# Nanobody variants against a stress-response A/B barrel protein

The target was a stress-response A/B barrel domain-containing protein from Dictyostelia.

Target sequence: MSEQSLEHILFMQIKEDTSDTDIKRLTDCMEELKQLPGVLNISFGRNFSDRSGGYNWGYRVLFEKKSDLDFYGPHPIHEKLKAILNEVKSGPPLVCDYLVPKFPFNKY

Starting nanobody, numbered sequentially along the chain: QLQLVESGGGLVQPGGSLRLSCEASGSTSSILAMAWYRQAPGKQRELVAWILSSGTTIYADSVKGRFTISRDNAKNTVYLQMNSLRPEDTAIYYCAAKTYRGGYYYLHWGKGTPVTVSS

Co-folded model of the target and the binder:
Amino acid sequence: MSEQSLEHILFMQIKEDTSDTDIKRLTDCMEELKQLPGVLNISFGRNFSDRSGGYNWGYRVLFEKKSDLDFYGPHPIHEKLKAILNEVKSGPPLVCDYLVPKFPFNKY
Amino acid sequence: QLQLVESGGGLVQPGGSLRLSCEASGSTSSILAMAWYRQAPGKQRELVAWILSSGTTIYADSVKGRFTISRDNAKNTVYLQMNSLRPEDTAIYYCAAKTYRGGYYYLHWGKGTPVTVSS
């Protein structure tokens, strides 16, 4: 039985006048979330594609296994991240969740 | 590079206590989190306790209320206080450190320290 990792990807709509301070509040939460069990990578960045559809930021979390999302989702730091996002969002995100092979990530 | 050395394991009676220590040395600046895992004979290695740099802790259900993980960031040392020990806690206990470098996470392991809980 192969173990699979979870790609958790969001296309976000964030207000264009969002301050650097508010962006730092978001990235500070993400730095702490990286420390949680099962989180293999987090990235966050501006979407520079001319095919963005108005989704001007990308957010990605790679989880070691699907069930790690269940721990991540209700975690207090994730709730803080969502609260900051609600302050700065200009619309709802799109969410893309899919399974990928676990190789070549570190094992424990 | 990064080395993890466990100590404090041994033989203890049911209901007893042990305190495990794990000291990290070498490339310690990249450590994000530290943890204790255990592996009983014939079983898979399982998470026991996890501690973030902030001090936030996570425990396996089987040890909640009995075990306490703590961290001394100045010494790059993590501890596991194990109280009310049961025969089911018998295992090799492994220290682990989660590092982040170059966009990737690495989980580093110590060699383990055996704990036996028996009358």
């Amino acid at each position: 039985m192969s173990e699979q990792s979870l790609e958790h990807i969001l296309f976000m709509q964030i207000k264009e006048d969002t301050s650097d301070t508010d962006i730092k509040r978001l990235t500070d939460c993400m730095e702490e979330l990286k420390q949680l069990p099962g989180v293999l990578n987090i990235s966050f960045g501006r979407n520079f594609s001319d095919r963005s559809g108005g989704y001007n930021w990308g957010y990605r979390v790679l989880f070691e296994k699907k069930s790690d999302l269940d721990f991540y989702g209700p975690h207090p730091i994730h709730e803080k991240l969502k609260a900051i996002l609600n302050e700065v969002k200009s619309g709802p995100p799109l969410v893309c969740d899919y399974l990928v092979p676990k190789f070549p990530f570190n094992k424990y | 590079q990064l080395q993890l050395v466990e100590s404090g394991g041994g033989l203890v009676q049911p209901g007893g206590s042990l305190r495990l220590s794990c000291e990290a040395s070498g490339s310690t600046s990249s450590i994000l989190a530290m943890a204790w895992y255990r592996q009983a004979p014939g079983k898979q290695r399982e998470l026991v306790a996890w501690i973030l740099s902030s001090g936030t802790t996570i425990y396996a259900d089987s040890v909640k209320g009995r075990f306490t993980i703590s961290r001394d960031n100045a010494k790059n040392t993590v501890y596991l206080q194990m109280n009310s020990l049961r025969p089911e806690d018998t295992a090799i206990y492994y220290c682990a450190a989660k590092t982040y470098r170059g966009g990737y996470y690495y989980l580093h392991w110590g060699k383990g320290t055996p704990v036996t809980v028996s009358s």

All structures and binding effects described here came from computational prediction, not from measurement.

## 1. Y105D

Against the starting design, Y105D in CDR3 was predicted to give a poorer binder. Neither version could be placed reliably on the target, so no contacts explained the difference. The starting design remained the current lead.

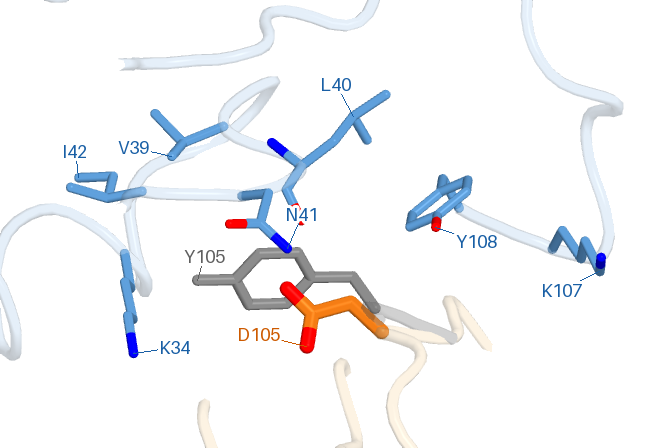
Y105D, with the old side chain in gray, the new one in orange and target residues including Lys34, Val39, Leu40 and Asn41 in blue. The close-ups each come from a single predicted structure, whose polar contacts are dashed; only those that persist from model to model count as bonds in the text.

## 2. L32I

The L32I variant, altered in CDR1, was expected to gain affinity. With Leu32 the nanobody had no dependable placement, whereas Ile32 rested against target Gln35. Isoleucine branches closer to the backbone than leucine and may have steadied the loop in a shape suited to this surface. This design became the current lead.

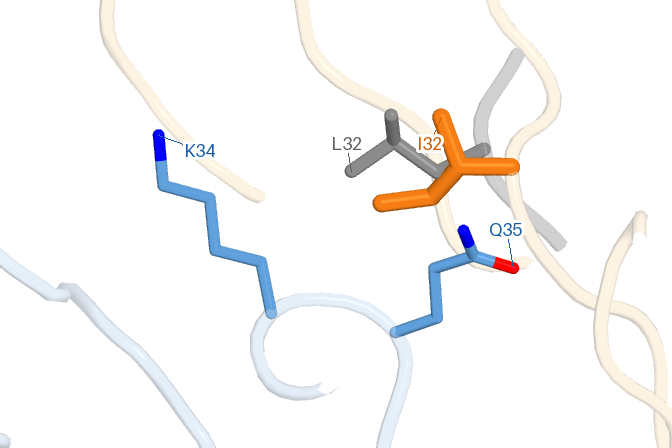
L32I beside target Lys34 and Gln35.

## 3. T57V

With T57V in CDR2, modelled binding appeared diminished. Binder Thr57 had made no consistent contact with the target, yet swapping its hydroxyl for a methyl left the complex uncertain. The contacts did not account for this, and Thr57 was kept.

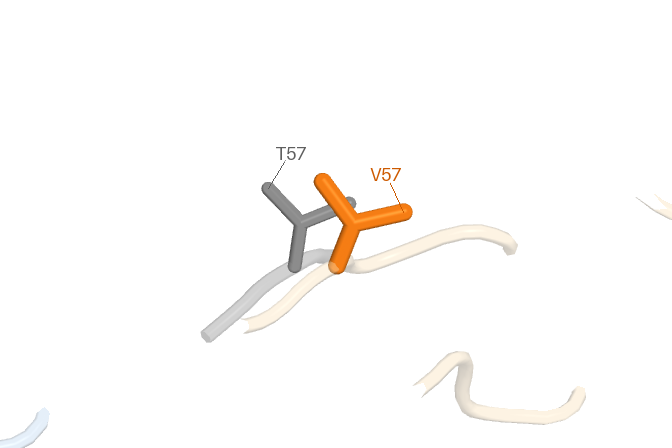
T57V, with no target residue close enough to be drawn.

## 4. I58T

The CDR2 replacement I58T hurt predicted binding badly. Binder Ile58 had lain against target Pro37, Phe71 and His75, while the threonine design had no reliable binding geometry. A smaller, more polar side chain was probably a poor match for this largely nonpolar patch of rings. Ile58 stayed.

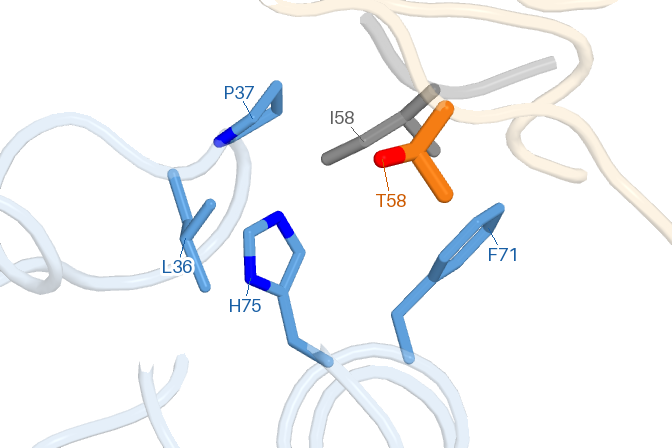
I58T near target Leu36, Pro37, Phe71 and His75.

## 5. T56Y

The prediction for T56Y, also in CDR2, was stronger binding. Binder Thr56 had only grazed target Glu32 and His75, but Tyr56 settled against His75 and Pro76. The larger ring likely covered surface that threonine could not reach. Although binder Tyr105 lost its packing against target Asn41, this design became the current lead.

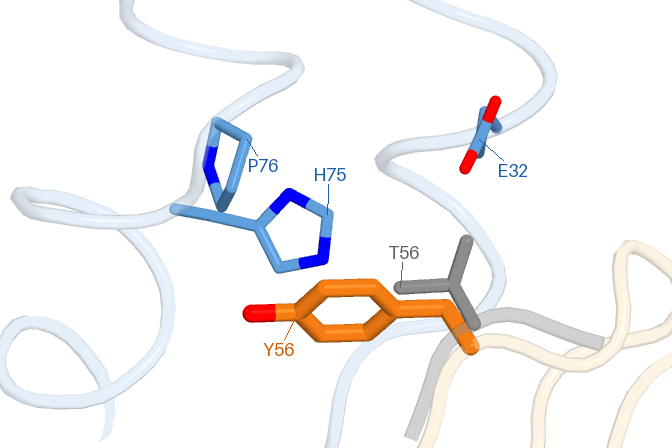
T56Y with target Glu32, His75 and Pro76.

## 6. Y105T

Compared with the current lead, Y105T in CDR3 was predicted to make a better binder. Binder Tyr105 had leaned on target Lys34 and Leu40 and shared a backbone-to-backbone hydrogen bond with Leu40. Thr105 kept that bond and added one from its side chain to the backbone of target Val39.

Nearby, binder Tyr100 gained packing and a hydrogen bond with target Lys34. Binder Tyr104 left target Phe103 and formed a hydrogen bond with target Arg60. The small hydroxyl-bearing residue may have both satisfied the target backbone and made room for its neighbours. The replacement was carried forward.

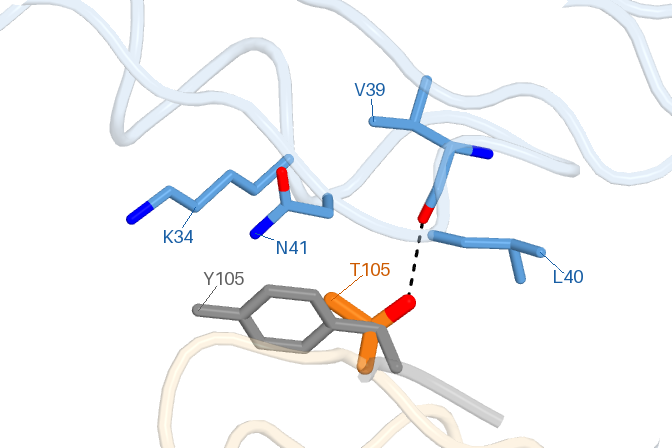
Y105T alongside target Lys34, Val39, Leu40 and Asn41.

## 7. W50L

The W50L variant in CDR2 was expected to lose a great deal of affinity. Binder Trp50 had covered target Leu36 and Pro37 while hydrogen bonding to the backbone of Gln35. Leu50 retained the nonpolar contacts, but had no side-chain donor for the bond.

Binder Leu47 and Ile58 also lost contact with target Pro37, as did binder Leu52 with target Leu36, although Ile58 picked up target His75. The indole thus seemed to supply both a polar anchor and the bulk that organized the surrounding residues. Trp50 was retained.

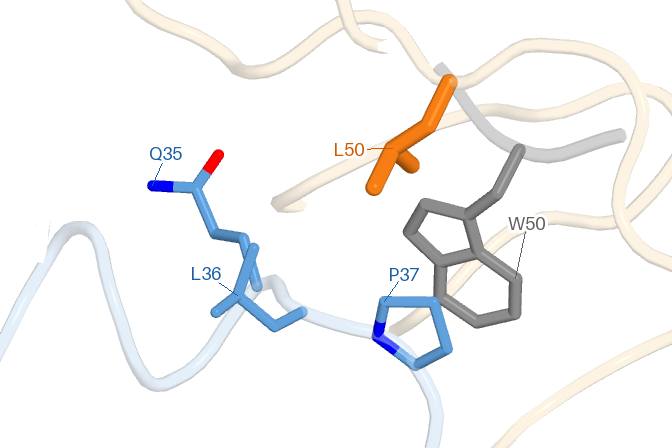
W50L facing target Gln35, Leu36 and Pro37.

## 8. T105W

With T105W in CDR3, computed binding appeared weaker. Binder Trp105 pressed against target Leu40 and preserved the backbone bond to it, but lacked the hydrogen bond that threonine had made to target Val39.

Binder Tyr100 lost its hold on target Lys34, and binder Tyr104 traded its bond to target Arg60 for packing against Leu40 and Leu62. Putting a large ring back at position 105 apparently undid the polar network seen with threonine. The current lead was unchanged.

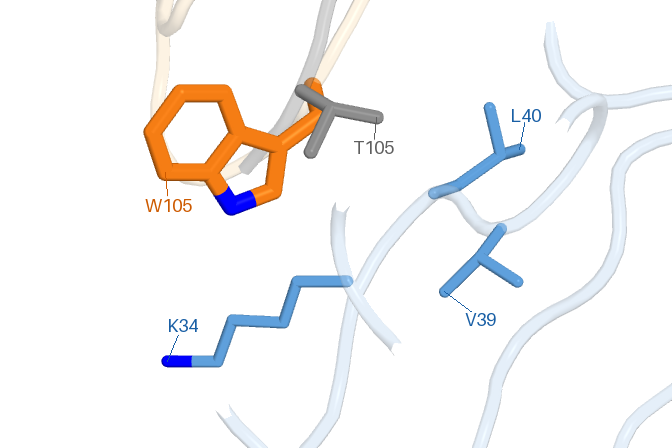
T105W next to target Lys34, Val39 and Leu40.

## 9. S54R

The CDR2 replacement S54R helped predicted binding. Binder Ser54 had only brushed target Glu32 and Gln35, whereas Arg54 lay along Glu32 and formed a salt bridge with it. Arginine's length and positive charge plausibly suited this acidic residue on a target helix. This design became the current lead.

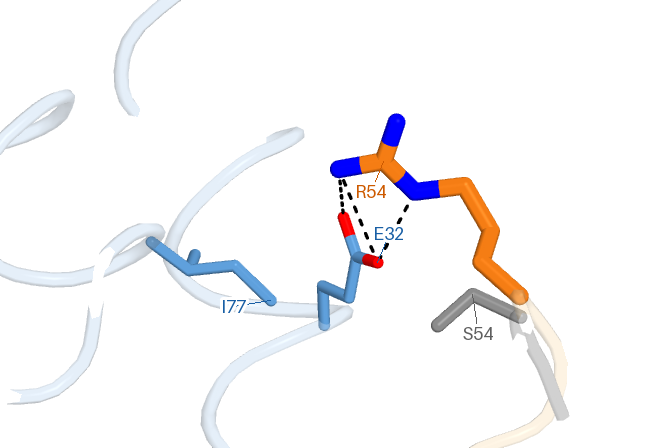
S54R with target Glu32 and Ile77.

## 10. T105V

The expectation for T105V in CDR3 was weaker binding. Like threonine in the current lead, Val105 sat against target Leu40, but the hydrogen bonds to the backbones of Val39 and Leu40 were gone. Binder Gly103 and Tyr104 also lost their contacts with target Asn41, and binder Lys98 no longer rested on target Gln35.

Because valine has nearly the shape of threonine, the comparison suggested that the hydroxyl mattered and that compactness alone was insufficient. Thr105 stayed.

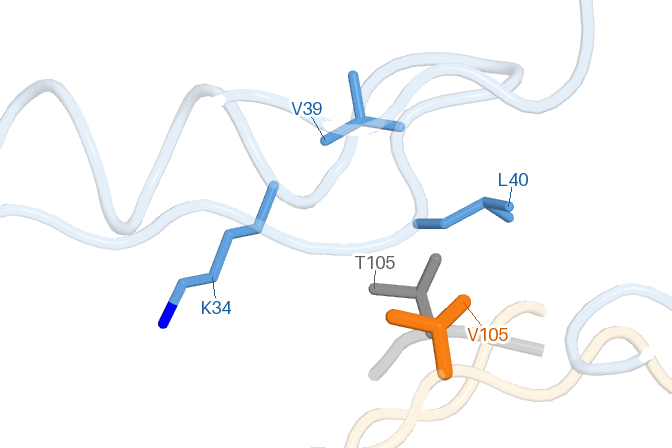
T105V beside target Lys34, Val39 and Leu40.

## 11. K98R

Relative to the current lead, K98R in CDR3 was predicted to leave a far poorer binder. Binder Lys98 had hydrogen bonded to the backbones of target Lys34, Leu36 and Val39 while lying against Gln35. Arg98 made only glancing contact with target Pro37, Gly38 and Val39, and binder Ala33 lost its packing against target Gln35.

Lysine's compact ammonium group probably fitted a cluster of backbone carbonyls that could not accept the broad, flat guanidinium, despite the equal charge. Lys98 was kept.

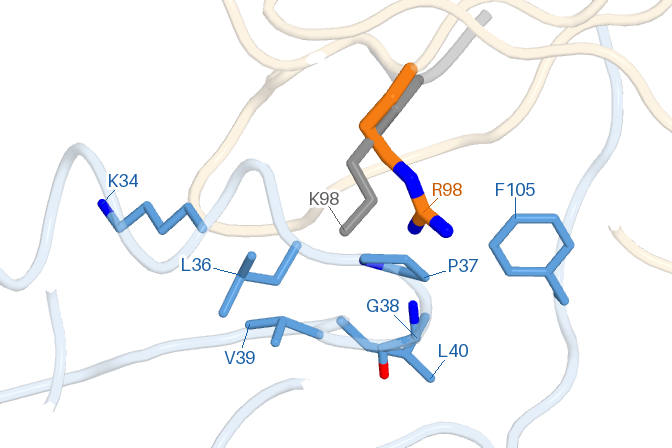
K98R among target residues including Lys34, Leu36, Pro37, Gly38 and Val39.

## 12. Y104W

The Y104W variant in CDR3 was expected to keep roughly the affinity of the current lead. Binder Tyr104 had touched target Asn41 and hydrogen bonded to Arg60. Trp104 lost the bond but spread across target Leu40, Asn41, Leu62, Phe103 and Phe105. Broader packing may have offset the missing polar contact. The replacement was not adopted.

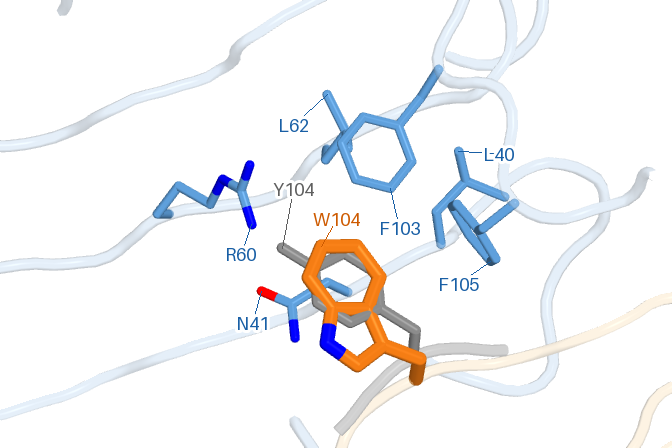
Y104W with target Leu40, Asn41, Arg60, Leu62, Phe103 and Phe105.

## 13. L107F

In the presence of L107F in CDR3, modelled binding appeared reduced. Binder Leu107 had no persistent target contact, and Phe107 only skimmed target Phe105. These contacts did not explain the decline. Leu107 remained.

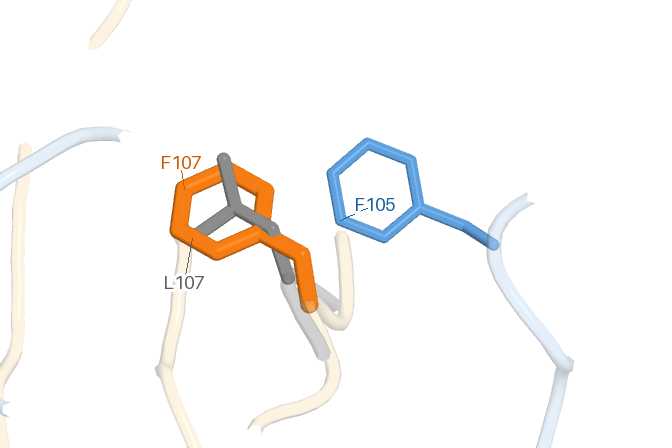
L107F near target Phe105.

## 14. Y100F

The CDR3 replacement Y100F left predicted binding about the same. Binder Phe100 still lay against target Lys34 but could not make tyrosine's hydrogen bond to it. Elsewhere, binder Tyr104 gained contact with target Phe103, while binder Tyr106 lost target Phe105. The hydroxyl seemed to add little overall, and the current lead kept Tyr100.

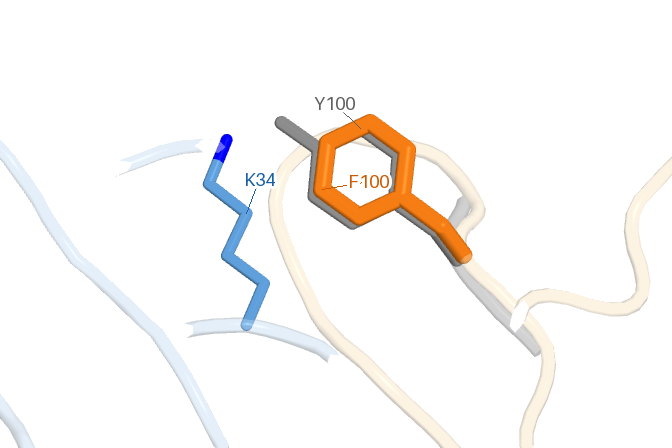
Y100F beside target Lys34.

## 15. L52N

The prediction for L52N in CDR2 was much weaker binding. Binder Leu52 had nestled against target Gln35 and Leu36, whereas Asn52 reached only Gln35. In CDR1, Ile32 lost its contact with target Lys34 and Ala33 its contact with target Gln35. A polar amide was probably ill suited to the hydrophobic side chain of target Leu36. The replacement was dropped.

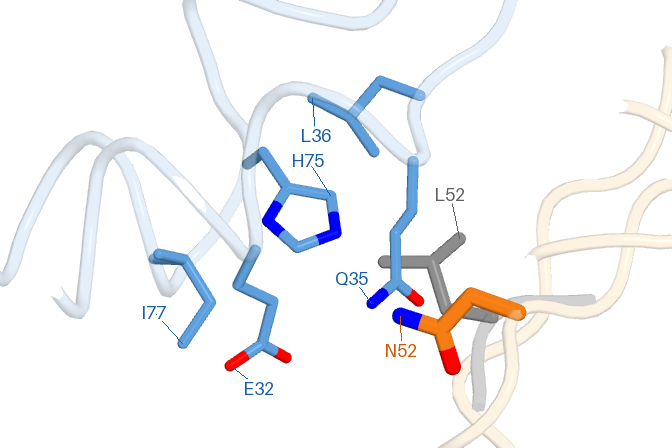
L52N with target Glu32, Gln35, Leu36, His75 and Ile77.

## 16. W50R

Against the current lead, W50R in CDR2 was predicted to give a much poorer binder. Binder Trp50 had engaged the backbone of target Gln35 and covered Leu36 and Pro37, but the arginine design could not be positioned with confidence. Arginine can donate hydrogen bonds, yet its charge and flexibility probably did not suit this nonpolar spot. Together with W50L, this suggested a need for tryptophan's combination of a broad ring and a donor. Trp50 stayed.

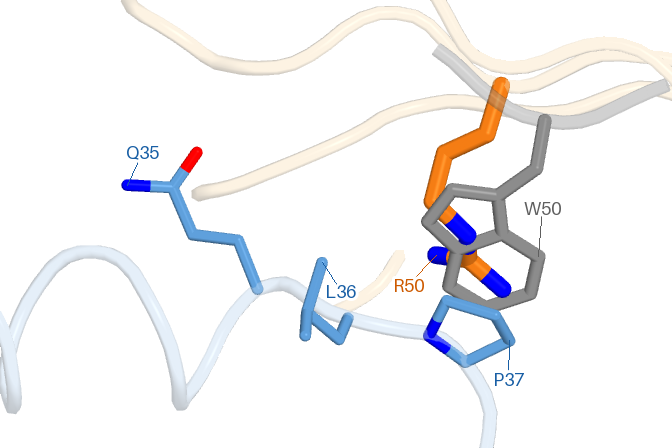
W50R near target Gln35, Leu36 and Pro37.

## The final design

Design 9 was the best overall, carrying L32I, S54R, T56Y and Y105T. It was predicted to bind far better than the starting design, and its modelled interface was confident.

Final sequence: QLQLVESGGGLVQPGGSLRLSCEASGSTSSIIAMAWYRQAPGKQRELVAWILSRGYTIYADSVKGRFTISRDNAKNTVYLQMNSLRPEDTAIYYCAAKTYRGGYTYLHWGKGTPVTVSS

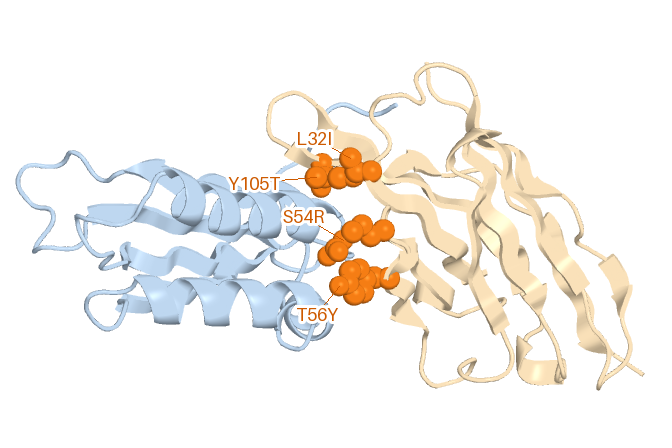
The whole final complex, with the target in pale blue, the binder in pale orange and side chains that differ from the start as orange spheres.

## What this target wants from a binder

The predictions favored a binder that gripped the target's Glu32 to Asn41 stretch, especially through its backbone. This called for lysine at binder position 98, the small hydroxyl-bearing threonine at 105 and tryptophan at 50.

Around those anchors, the preferred designs had hydrophobic Leu52 against target Leu36, Ile58 against target Pro37 and Phe71, and branched Ile32 against target Lys34 and Gln35. Longer side chains helped at two sites of marginal contact: aromatic Tyr56 reached target His75 to Ile77, and positively charged Arg54 paired with target Glu32. Binder positions 100 and 104 each tolerated the other aromatic residue tried.

The predictions argued most strongly against leucine or arginine at binder position 50, the polar replacements at 52 and 58, and arginine at 98. They also disfavored large rings, aspartate or valine at 105. Valine at 57 and phenylalanine at 107 were best avoided too, even though the residues they replaced had no steady contact with the target.